Biochemist: The target is the crossover junction endodeoxyribonuclease RuvC from Alphaproteobacteria.

Target sequence: MDLSAQTTIIGIDPGLQHTGWGVINSIGNRVSWIAHGVINPPTSLPLADRLAFLARELRKIIELYAPSEAAVEETFFANSAKTSLLLGHARGAALAILAGEGLVVSEYATRRVKKALVGTGSAEKDQVAFMVKRLLPNCDALKSDSADALAVALCHATERKMAQAVLRAR

Starting minibinder sequence: GLSVEEQYFNELLDFPVQVAVADADLERASRHPSDEAHRRHDARVARLFNRLARRLDAIAERAQ

This is the structural model for those sequences.
Amino acid sequence: MDLSAQTTIIGIDPGLQHTGWGVINSIGNRVSWIAHGVINPPTSLPLADRLAFLARELRKIIELYAPSEAAVEETFFANSAKTSLLLGHARGAALAILAGEGLVVSEYATRRVKKALVGTGSAEKDQVAFMVKRLLPNCDALKSDSADALAVALCHATERKMAQAVLRAR
Amino acid sequence: GLSVEEQYFNELLDFPVQVAVADADLERASRHPSDEAHRRHDARVARLFNRLARRLDAIAERAQ
Repeated sequence: MDLSAQTTIIGIDPGLQHTGWGVINSIGNRVSWIAHGVINPPTSLPLADRLAFLARELRKIIELYAPSEAAVEETFFANSAKTSLLLGHARGAALAILAGEGLVVSEYATRRVKKALVGTGSAEKDQVAFMVKRLLPNCDALKSDSADALAVALCHATERKMAQAVLRAR
Repeated sequence: GLSVEEQYFNELLDFPVQVAVADADLERASRHPSDEAHRRHDARVARLFNRLARRLDAIAERAQ
């Protein structure tokens, strides 16, 4: 009995300069593109205001598309401690908003997303984007950050189906 | 039949199973696989990915 269970999933690739987002719909074994984009908090603002900008924009997207599940990529850049901390702030803000709006939030390591779509955790970003474009052919004007966000959403959709299959096998 | 989107997602759902079989074969061959064993595994996964890409393209072409 999996006749018409519909789930709208938002994928998030967090970042203070660029936060990618993508929304897909999942019904049965069908996934389809709904929307995608990038949130760009103005660099002229202090940190707190940039995080508030991110939160407001994310809340608007949630209100517009009404997702029930969120898939957030674990992005960690070790170029500097300060850069890593700022990424953590953006990620924390996104998680807080998603959970606060009542979404069920799942987190995915970058290598896990790459393995799901390309077969290897060391996949190049071009391979990920190539796959997203093939799997979501109605998606228009795909940018790198939103491709990564859609990839996280797709990874989540496959993980959901694999978990359901394991439960039925018991 | 199945919609184009269902066919795409079915292909994506099958792909991790195929990769998992390749991963398991590598693990059974040795606890400490050689560099050559890793290269053969990488080549196998690349072939699986390229096959997936071709199957998706074929679905798109038939839908035109």

Structural biologist: Every structure and outcome here is a computed prediction, untested by experiment.

Biochemist: The first step mutates the binder's glutamate 5 to methionine and proline 16 to tryptophan, both in its first helix. What happens?

Structural biologist: The starting design has no reliable placement on the target, so neither old residue has known contacts. Predicted affinity is essentially unchanged, and the start remains the baseline. Met5 lies against the target's Arg30, and Trp16 against its Lys115, Ala116 and Met162, but these contacts bring no apparent benefit.

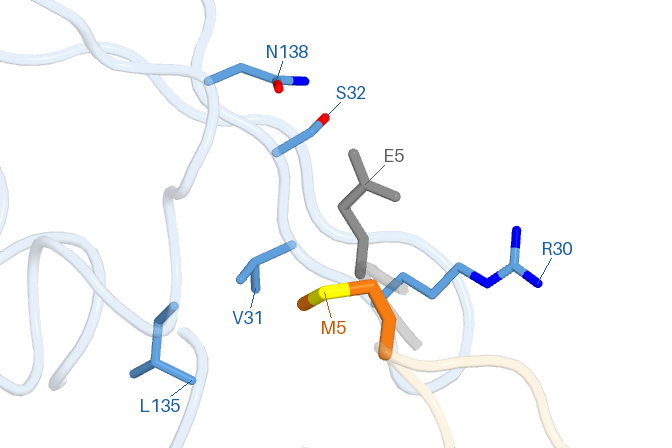
Glutamate 5 to methionine near target Arg30, Leu135 and Asn138, with the old side chain gray, the new one orange and target residues blue. Here and below, any dashes link polar atoms that lie close in one sampled model; the description keeps to bonds found in a majority of the models.

Biochemist: What about tyrosine 8 to glutamate with asparagine 10 to histidine?

Structural biologist: Both are first-helix positions with no established partners. The variant underperforms in silico. Its placement is also uncertain, so contacts cannot explain why.

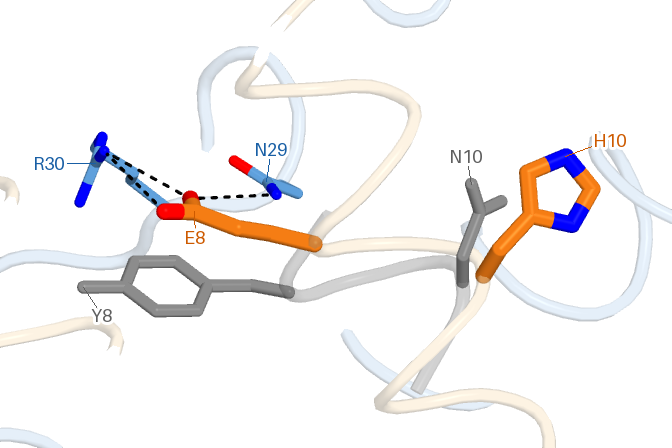
Tyrosine 8 to glutamate and asparagine 10 to histidine near target Asn29 and Arg30, with the old binder laid onto the new pose.

Biochemist: And asparagine 10 to serine, with aspartate 57 to glutamine in the second helix?

Structural biologist: Again, the old contacts are unknown. This scores below the baseline. A negative charge is gone, but without a trustworthy pose I cannot say whether that matters.

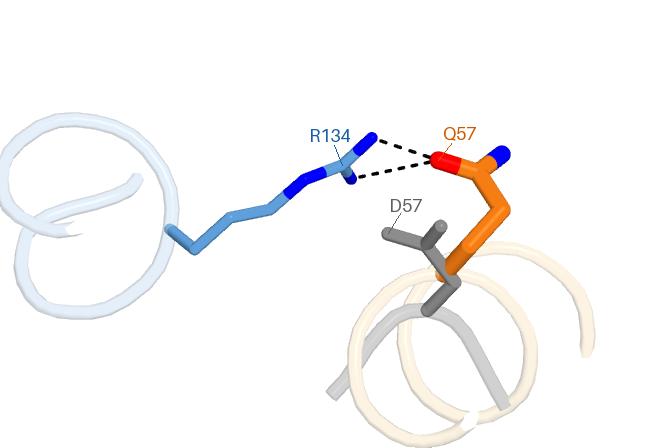
Aspartate 57 to glutamine near target Arg134.

Biochemist: Next come leucine 13 to glutamine and proline 16 to glutamine.

Structural biologist: Neither first-helix residue has a defined partner beforehand. Predicted affinity increases greatly, and this becomes the baseline. The binder now settles into a pose, with Gln16 hydrogen bonding to the target's Thr158 and Ala116 backbone, while Gln13 only grazes its Asn29, Thr158 and Lys161. Removing proline may steady the helix, though the tryptophan variant did that without a gain. Glutamine's polar tip could be the difference, but the two mutations are not separated.

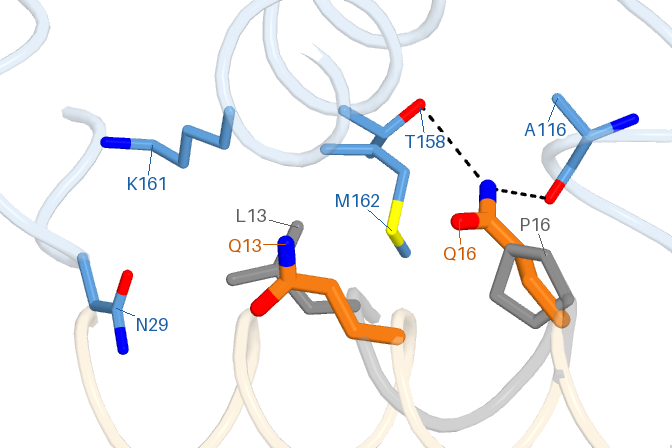
Leucine 13 and proline 16, each to glutamine, near target Ala116, Thr158 and Lys161.

Biochemist: How about glutamine 13 to histidine and phenylalanine 49 to methionine?

Structural biologist: Gln13 has only those glancing contacts, while Phe49, in the second helix, rests on the target's Val118 and Met131. The pair scores far below the baseline. The pose becomes uncertain, perhaps because flexible methionine covers that hydrophobic patch less well than a ring, though histidine may contribute.

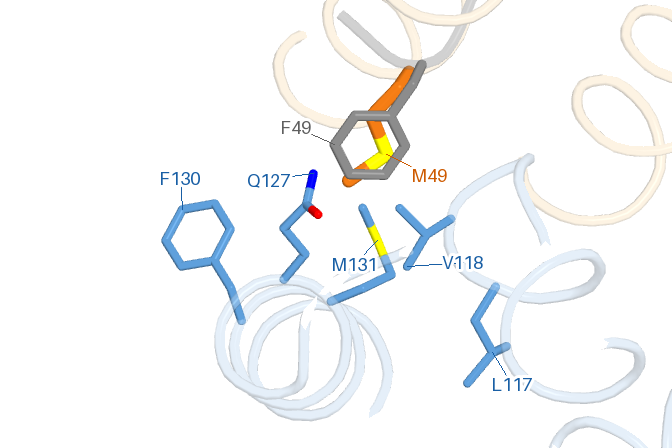
Phenylalanine 49 to methionine near target Val118 and Met131.

Biochemist: Suppose we change glutamate 6 to glutamine and phenylalanine 49 to isoleucine.

Structural biologist: Glu6 lies against the target's Asn29 and Arg30, and Phe49 covers the same patch as before. Predicted affinity is much lower, and again no dependable pose emerges. Both variants lacking the ring fare badly, suggesting an aromatic preference, although this one also removes a negative charge beside Arg30.

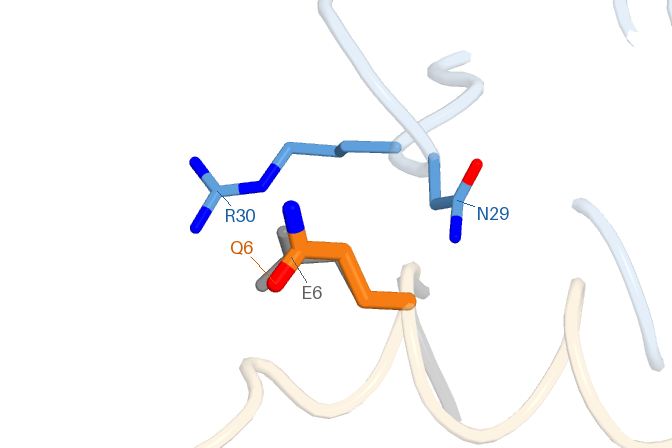
Glutamate 6 to glutamine near target Asn29 and Arg30, with the variant laid onto the earlier design's pose.

Biochemist: What do tyrosine 8 to histidine and leucine 12 to lysine do?

Structural biologist: Tyr8 touches the target's Arg134, Leu135 and Pro137, and Leu12 nestles among its Leu117, Leu135 and Thr158. Predicted affinity decreases. His8 hydrogen bonds to the target's backbone at Arg134, and Lys12 at Ala116, but the binder's Gln16 loses its hydrogen bonds. Lysine may be displacing glutamine while bringing charge into a greasy site.

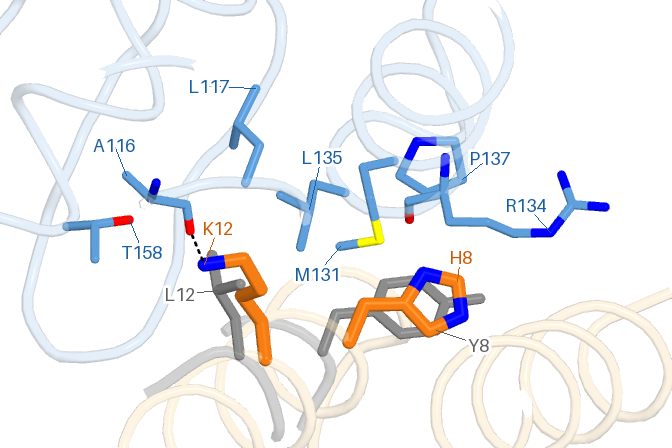
Leucine 12 to lysine and tyrosine 8 to histidine near target Ala116, Leu117, Arg134 and Leu135.

Biochemist: Then phenylalanine 9 to asparagine, with aspartate 23 to tryptophan?

Structural biologist: Both are in the first helix. Phe9 contacts the target's Asn29, Val31, Ala157, Thr158 and Lys161, and Asp23 forms a salt bridge with its Lys115. This underperforms badly in silico. The binder loses its defined placement, plausibly because a broad hydrophobic anchor and a charge pair disappear together.

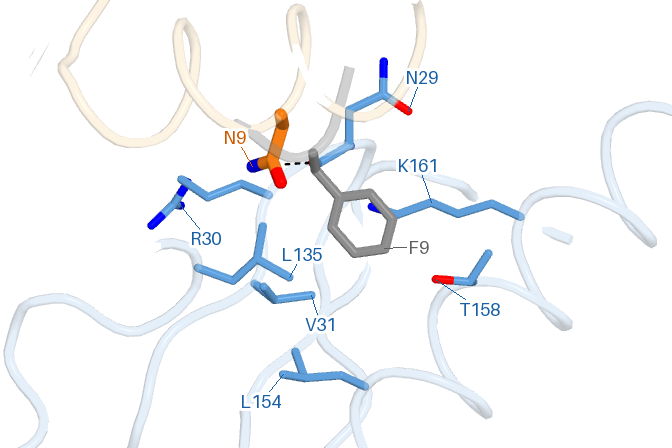
Phenylalanine 9 to asparagine near target Asn29, Val31, Thr158 and Lys161.

Biochemist: Take glutamate 6 to histidine and tyrosine 8 to tryptophan.

Structural biologist: Glu6 adjoins the target's Asn29 and Arg30, and Tyr8 its Arg134, Leu135 and Pro137. The result scores below the baseline. Both replacements keep the same partners, so the contacts offer no explanation, though losing the acid near Arg30 could matter.

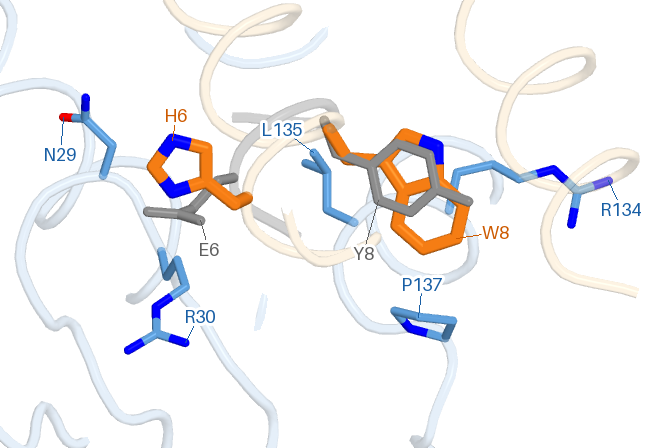
Tyrosine 8 to tryptophan and glutamate 6 to histidine near target Arg30, Arg134 and Pro137.

Biochemist: What follows from glutamine 13 to leucine and phenylalanine 49 to tyrosine?

Structural biologist: Gln13 skims the target, and Phe49 sits on its Val118 and Met131. Predicted affinity is much higher, so both mutations enter the baseline. The restored Leu13 presses against the target's Thr158 and Lys161, probably suiting their nonpolar portions. Tyr49 keeps the ring contacts and adds a hydrogen bond to the target's Gln127 backbone. Either mutation could account for the gain.

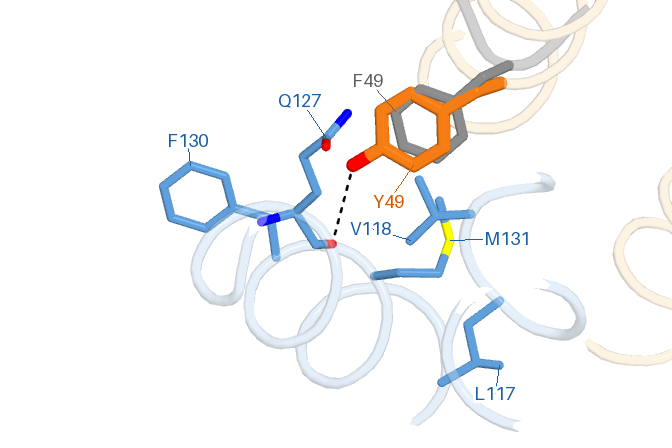
Phenylalanine 49 to tyrosine near target Val118, Gln127 and Met131.

Biochemist: Now consider leucine 12 to phenylalanine and valine 45 to leucine.

Structural biologist: Leu12 meets the target's Leu117, Leu135 and Thr158, while Val45, in the second helix, lies on its Gly119. Predicted affinity drops steeply. Phe12 additionally reaches the target's Ala116, but Leu45 only brushes its Lys115 and Gly119. The binder's Gln16 loses its hydrogen bond to Thr158, and its Tyr8 and Leu56 leave target Leu135. The extra bulk may pry apart a close fit.

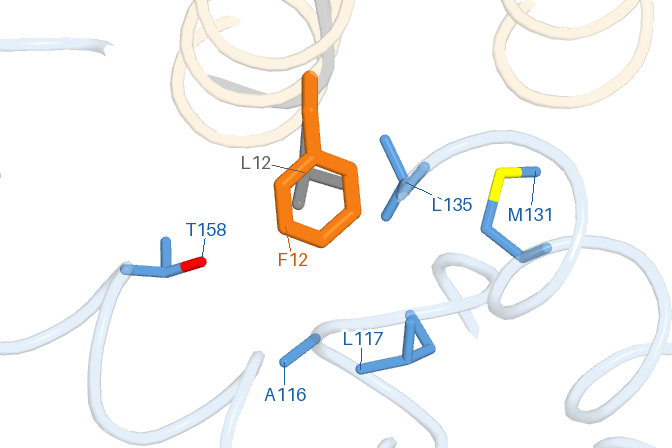
Leucine 12 to phenylalanine near target Ala116, Leu117, Leu135 and Thr158.

Biochemist: And leucine 13 to methionine with leucine 56 to glutamine?

Structural biologist: Leu13 contacts the target's Thr158 and Lys161, and second-helix Leu56 its Arg134 and Leu135. The variant scores well below the baseline. Met13 extends to the target's Met162, but Gln56 keeps only Arg134, and the binder's Tyr49 loses its hydrogen bond. A polar amide is probably poor cover for Leu135.

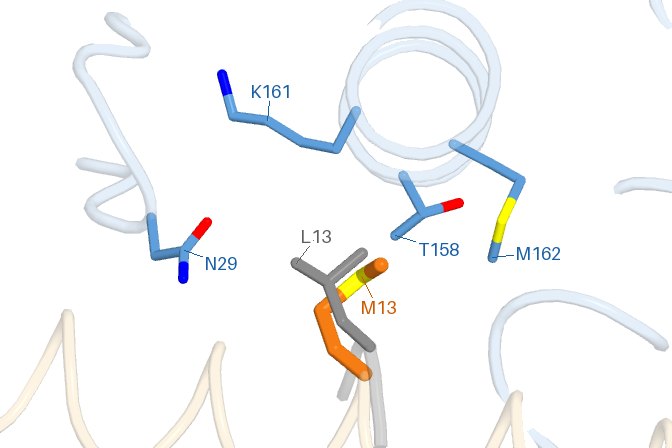
Leucine 13 to methionine near target Thr158, Lys161 and Met162.

Biochemist: How do tyrosine 8 to leucine and alanine 53 to valine fare?

Structural biologist: Tyr8 currently touches the target's Leu135 and Pro137, and Ala53, in the second helix, its Arg134. This outperforms the baseline in silico and replaces it. Leu8 keeps only Pro137, while Val53 meets the target's Phe130, a hydrophobic pairing that may help, though neither mutation is isolated. The binder's Tyr49 loses its hydrogen bond here too, so that bond seems dispensable.

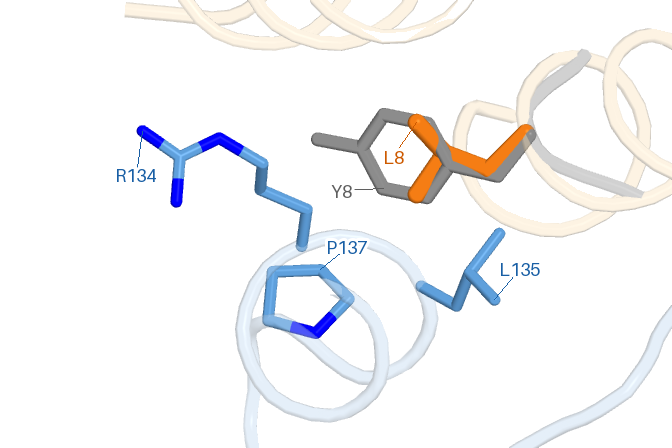
Tyrosine 8 to leucine near target Arg134, Leu135 and Pro137.

Biochemist: What about phenylalanine 15 to leucine and leucine 56 to tyrosine?

Structural biologist: First-helix Phe15 covers the target's Val118 and Gly119, and Leu56 now spans its Met131, Arg134 and Leu135. Predicted affinity decreases sharply. Tyr56 keeps those partners, but Leu15 and the binder's Val19 both lose Gly119. Glycine leaves backbone exposed, which a flat ring may cover better than leucine, although tyrosine's bulk could also be responsible.

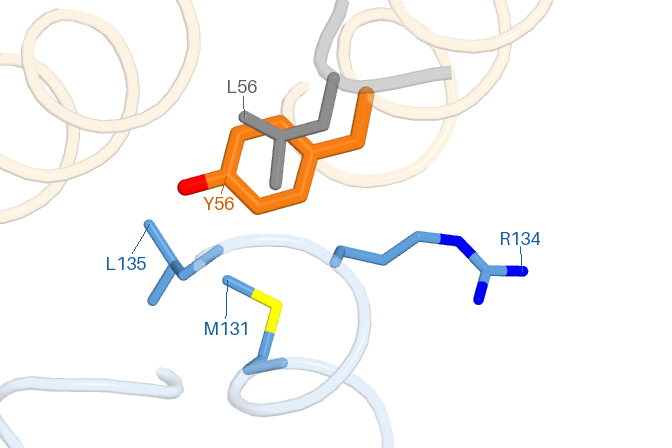
Leucine 56 to tyrosine near target Met131, Arg134 and Leu135.

Biochemist: Another step pairs leucine 8 to tryptophan with valine 45 to asparagine.

Structural biologist: Leu8 rests on the target's Pro137, and Val45 on its Gly119. The pair underperforms by a wide margin in silico. Trp8 finds no additional partner, Asn45 hydrogen bonds to the Gly119 backbone, and the binder's Leu56 slips off target Leu135. The new bond may not repay the cost of stripping water from an amide.

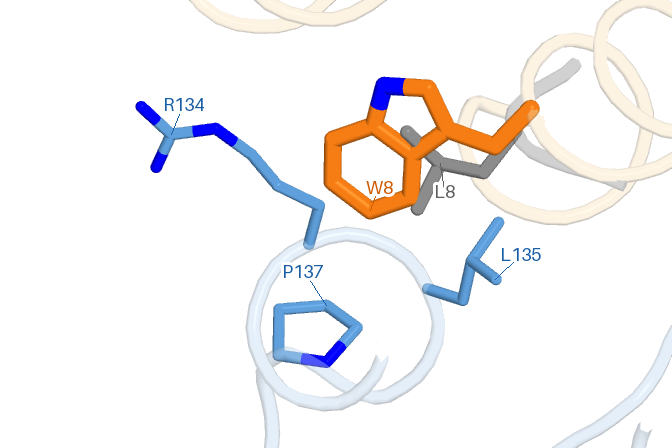
Leucine 8 to tryptophan near target Arg134, Leu135 and Pro137.

Biochemist: What happens with phenylalanine 9 to glutamine and leucine 13 to arginine?

Structural biologist: Both old residues touch the target's Thr158 and Lys161, and Phe9 also reaches its Asn29, Val31 and Ala157. Predicted affinity is lower. Gln9 retains only Val31, and Arg13 finds no stable partner. Lost hydrophobic coverage is the likely cause, perhaps compounded by positive charge near Lys161.

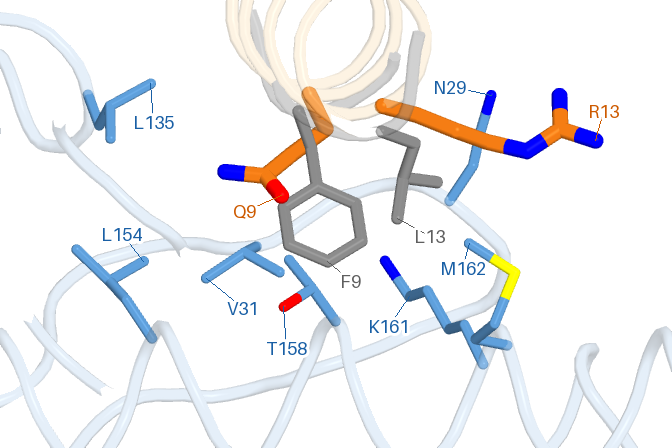
Phenylalanine 9 to glutamine and leucine 13 to arginine near target Val31, Thr158 and Lys161.

Biochemist: And glutamate 5 to proline with glutamine 16 to asparagine?

Structural biologist: Glu5 leans on the target's Arg30, and Gln16 hydrogen bonds to its Thr158 and Ala116 backbone. The variant scores about level with the baseline, which stays. Pro5 still touches Arg30, and proline is often tolerated near the start of a helix. Asn16 loses the Thr158 bond but keeps the one to Ala116 and reaches target Met162, suggesting that a shorter amide can serve.

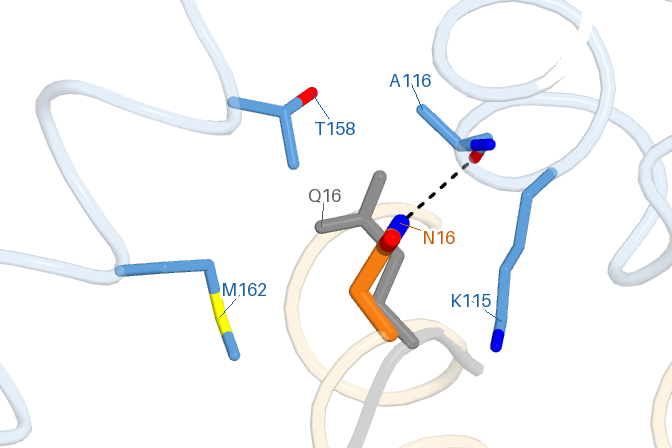
Glutamine 16 to asparagine near target Ala116, Thr158 and Met162.

Biochemist: How about asparagine 10 to lysine and valine 19 to aspartate?

Structural biologist: In the first helix, Asn10 hydrogen bonds to the target's Asn29, and Val19 lies against its Gly119. Predicted affinity is far lower. Lys10 has no lasting contact, while Asp19 trades Gly119 for a salt bridge with target Lys115. That lysine already has the binder's Asp23 as a partner, so the bridge may not offset the losses.

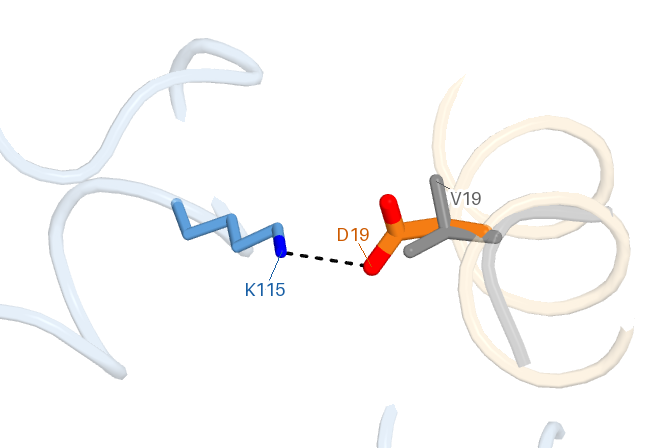
Valine 19 to aspartate near target Lys115, with the old binder laid onto the new pose.

Biochemist: Which design is best overall?

Structural biologist: The one carrying tyrosine 8 to leucine, proline 16 to glutamine, phenylalanine 49 to tyrosine and alanine 53 to valine. It scores far above the start and has a confidently predicted interface.

Final sequence: GLSVEEQLFNELLDFQVQVAVADADLERASRHPSDEAHRRHDARVARLYNRLVRRLDAIAERAQ

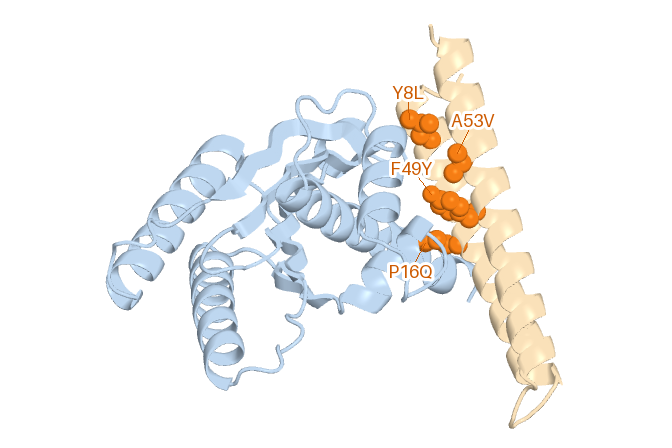
The whole final complex, with the target pale blue, the binder pale orange and side chains that differ from the start as orange spheres.

Biochemist: So what does this target want from a binder?

Structural biologist: Mutations came in pairs, so individual preferences are inferences, but the predictions favor a close-fitting hydrophobic face across both helices. On the first, that means Phe9 against the target's Val31 and Ala157, Leu12 against Leu117 and Leu135, Leu13 against Thr158 and Lys161, and Phe15 and Val19 over Gly119, with Leu8 beside Pro137. On the second, they favor Val45 at the target's Gly119, an aromatic residue 49 on Val118 and Met131, Val53 at Phe130, and Leu56 on Leu135.

They also favor an amide at binder position 16 that reaches the target's Ala116 backbone, and Asn10 beside its Asn29. At the edges, the binder's Glu6, Asp23 and Asp57 pair with the target's Arg30, Lys115 and Arg134, respectively.

The predictions argue against extra bulk at binder positions 12 and 45, tryptophan at 8, and removing the rings at 9, 15 and 49. Above all, they disfavor giving up snug hydrophobic contacts for polar or charged side chains, even when a new hydrogen bond or salt bridge appears.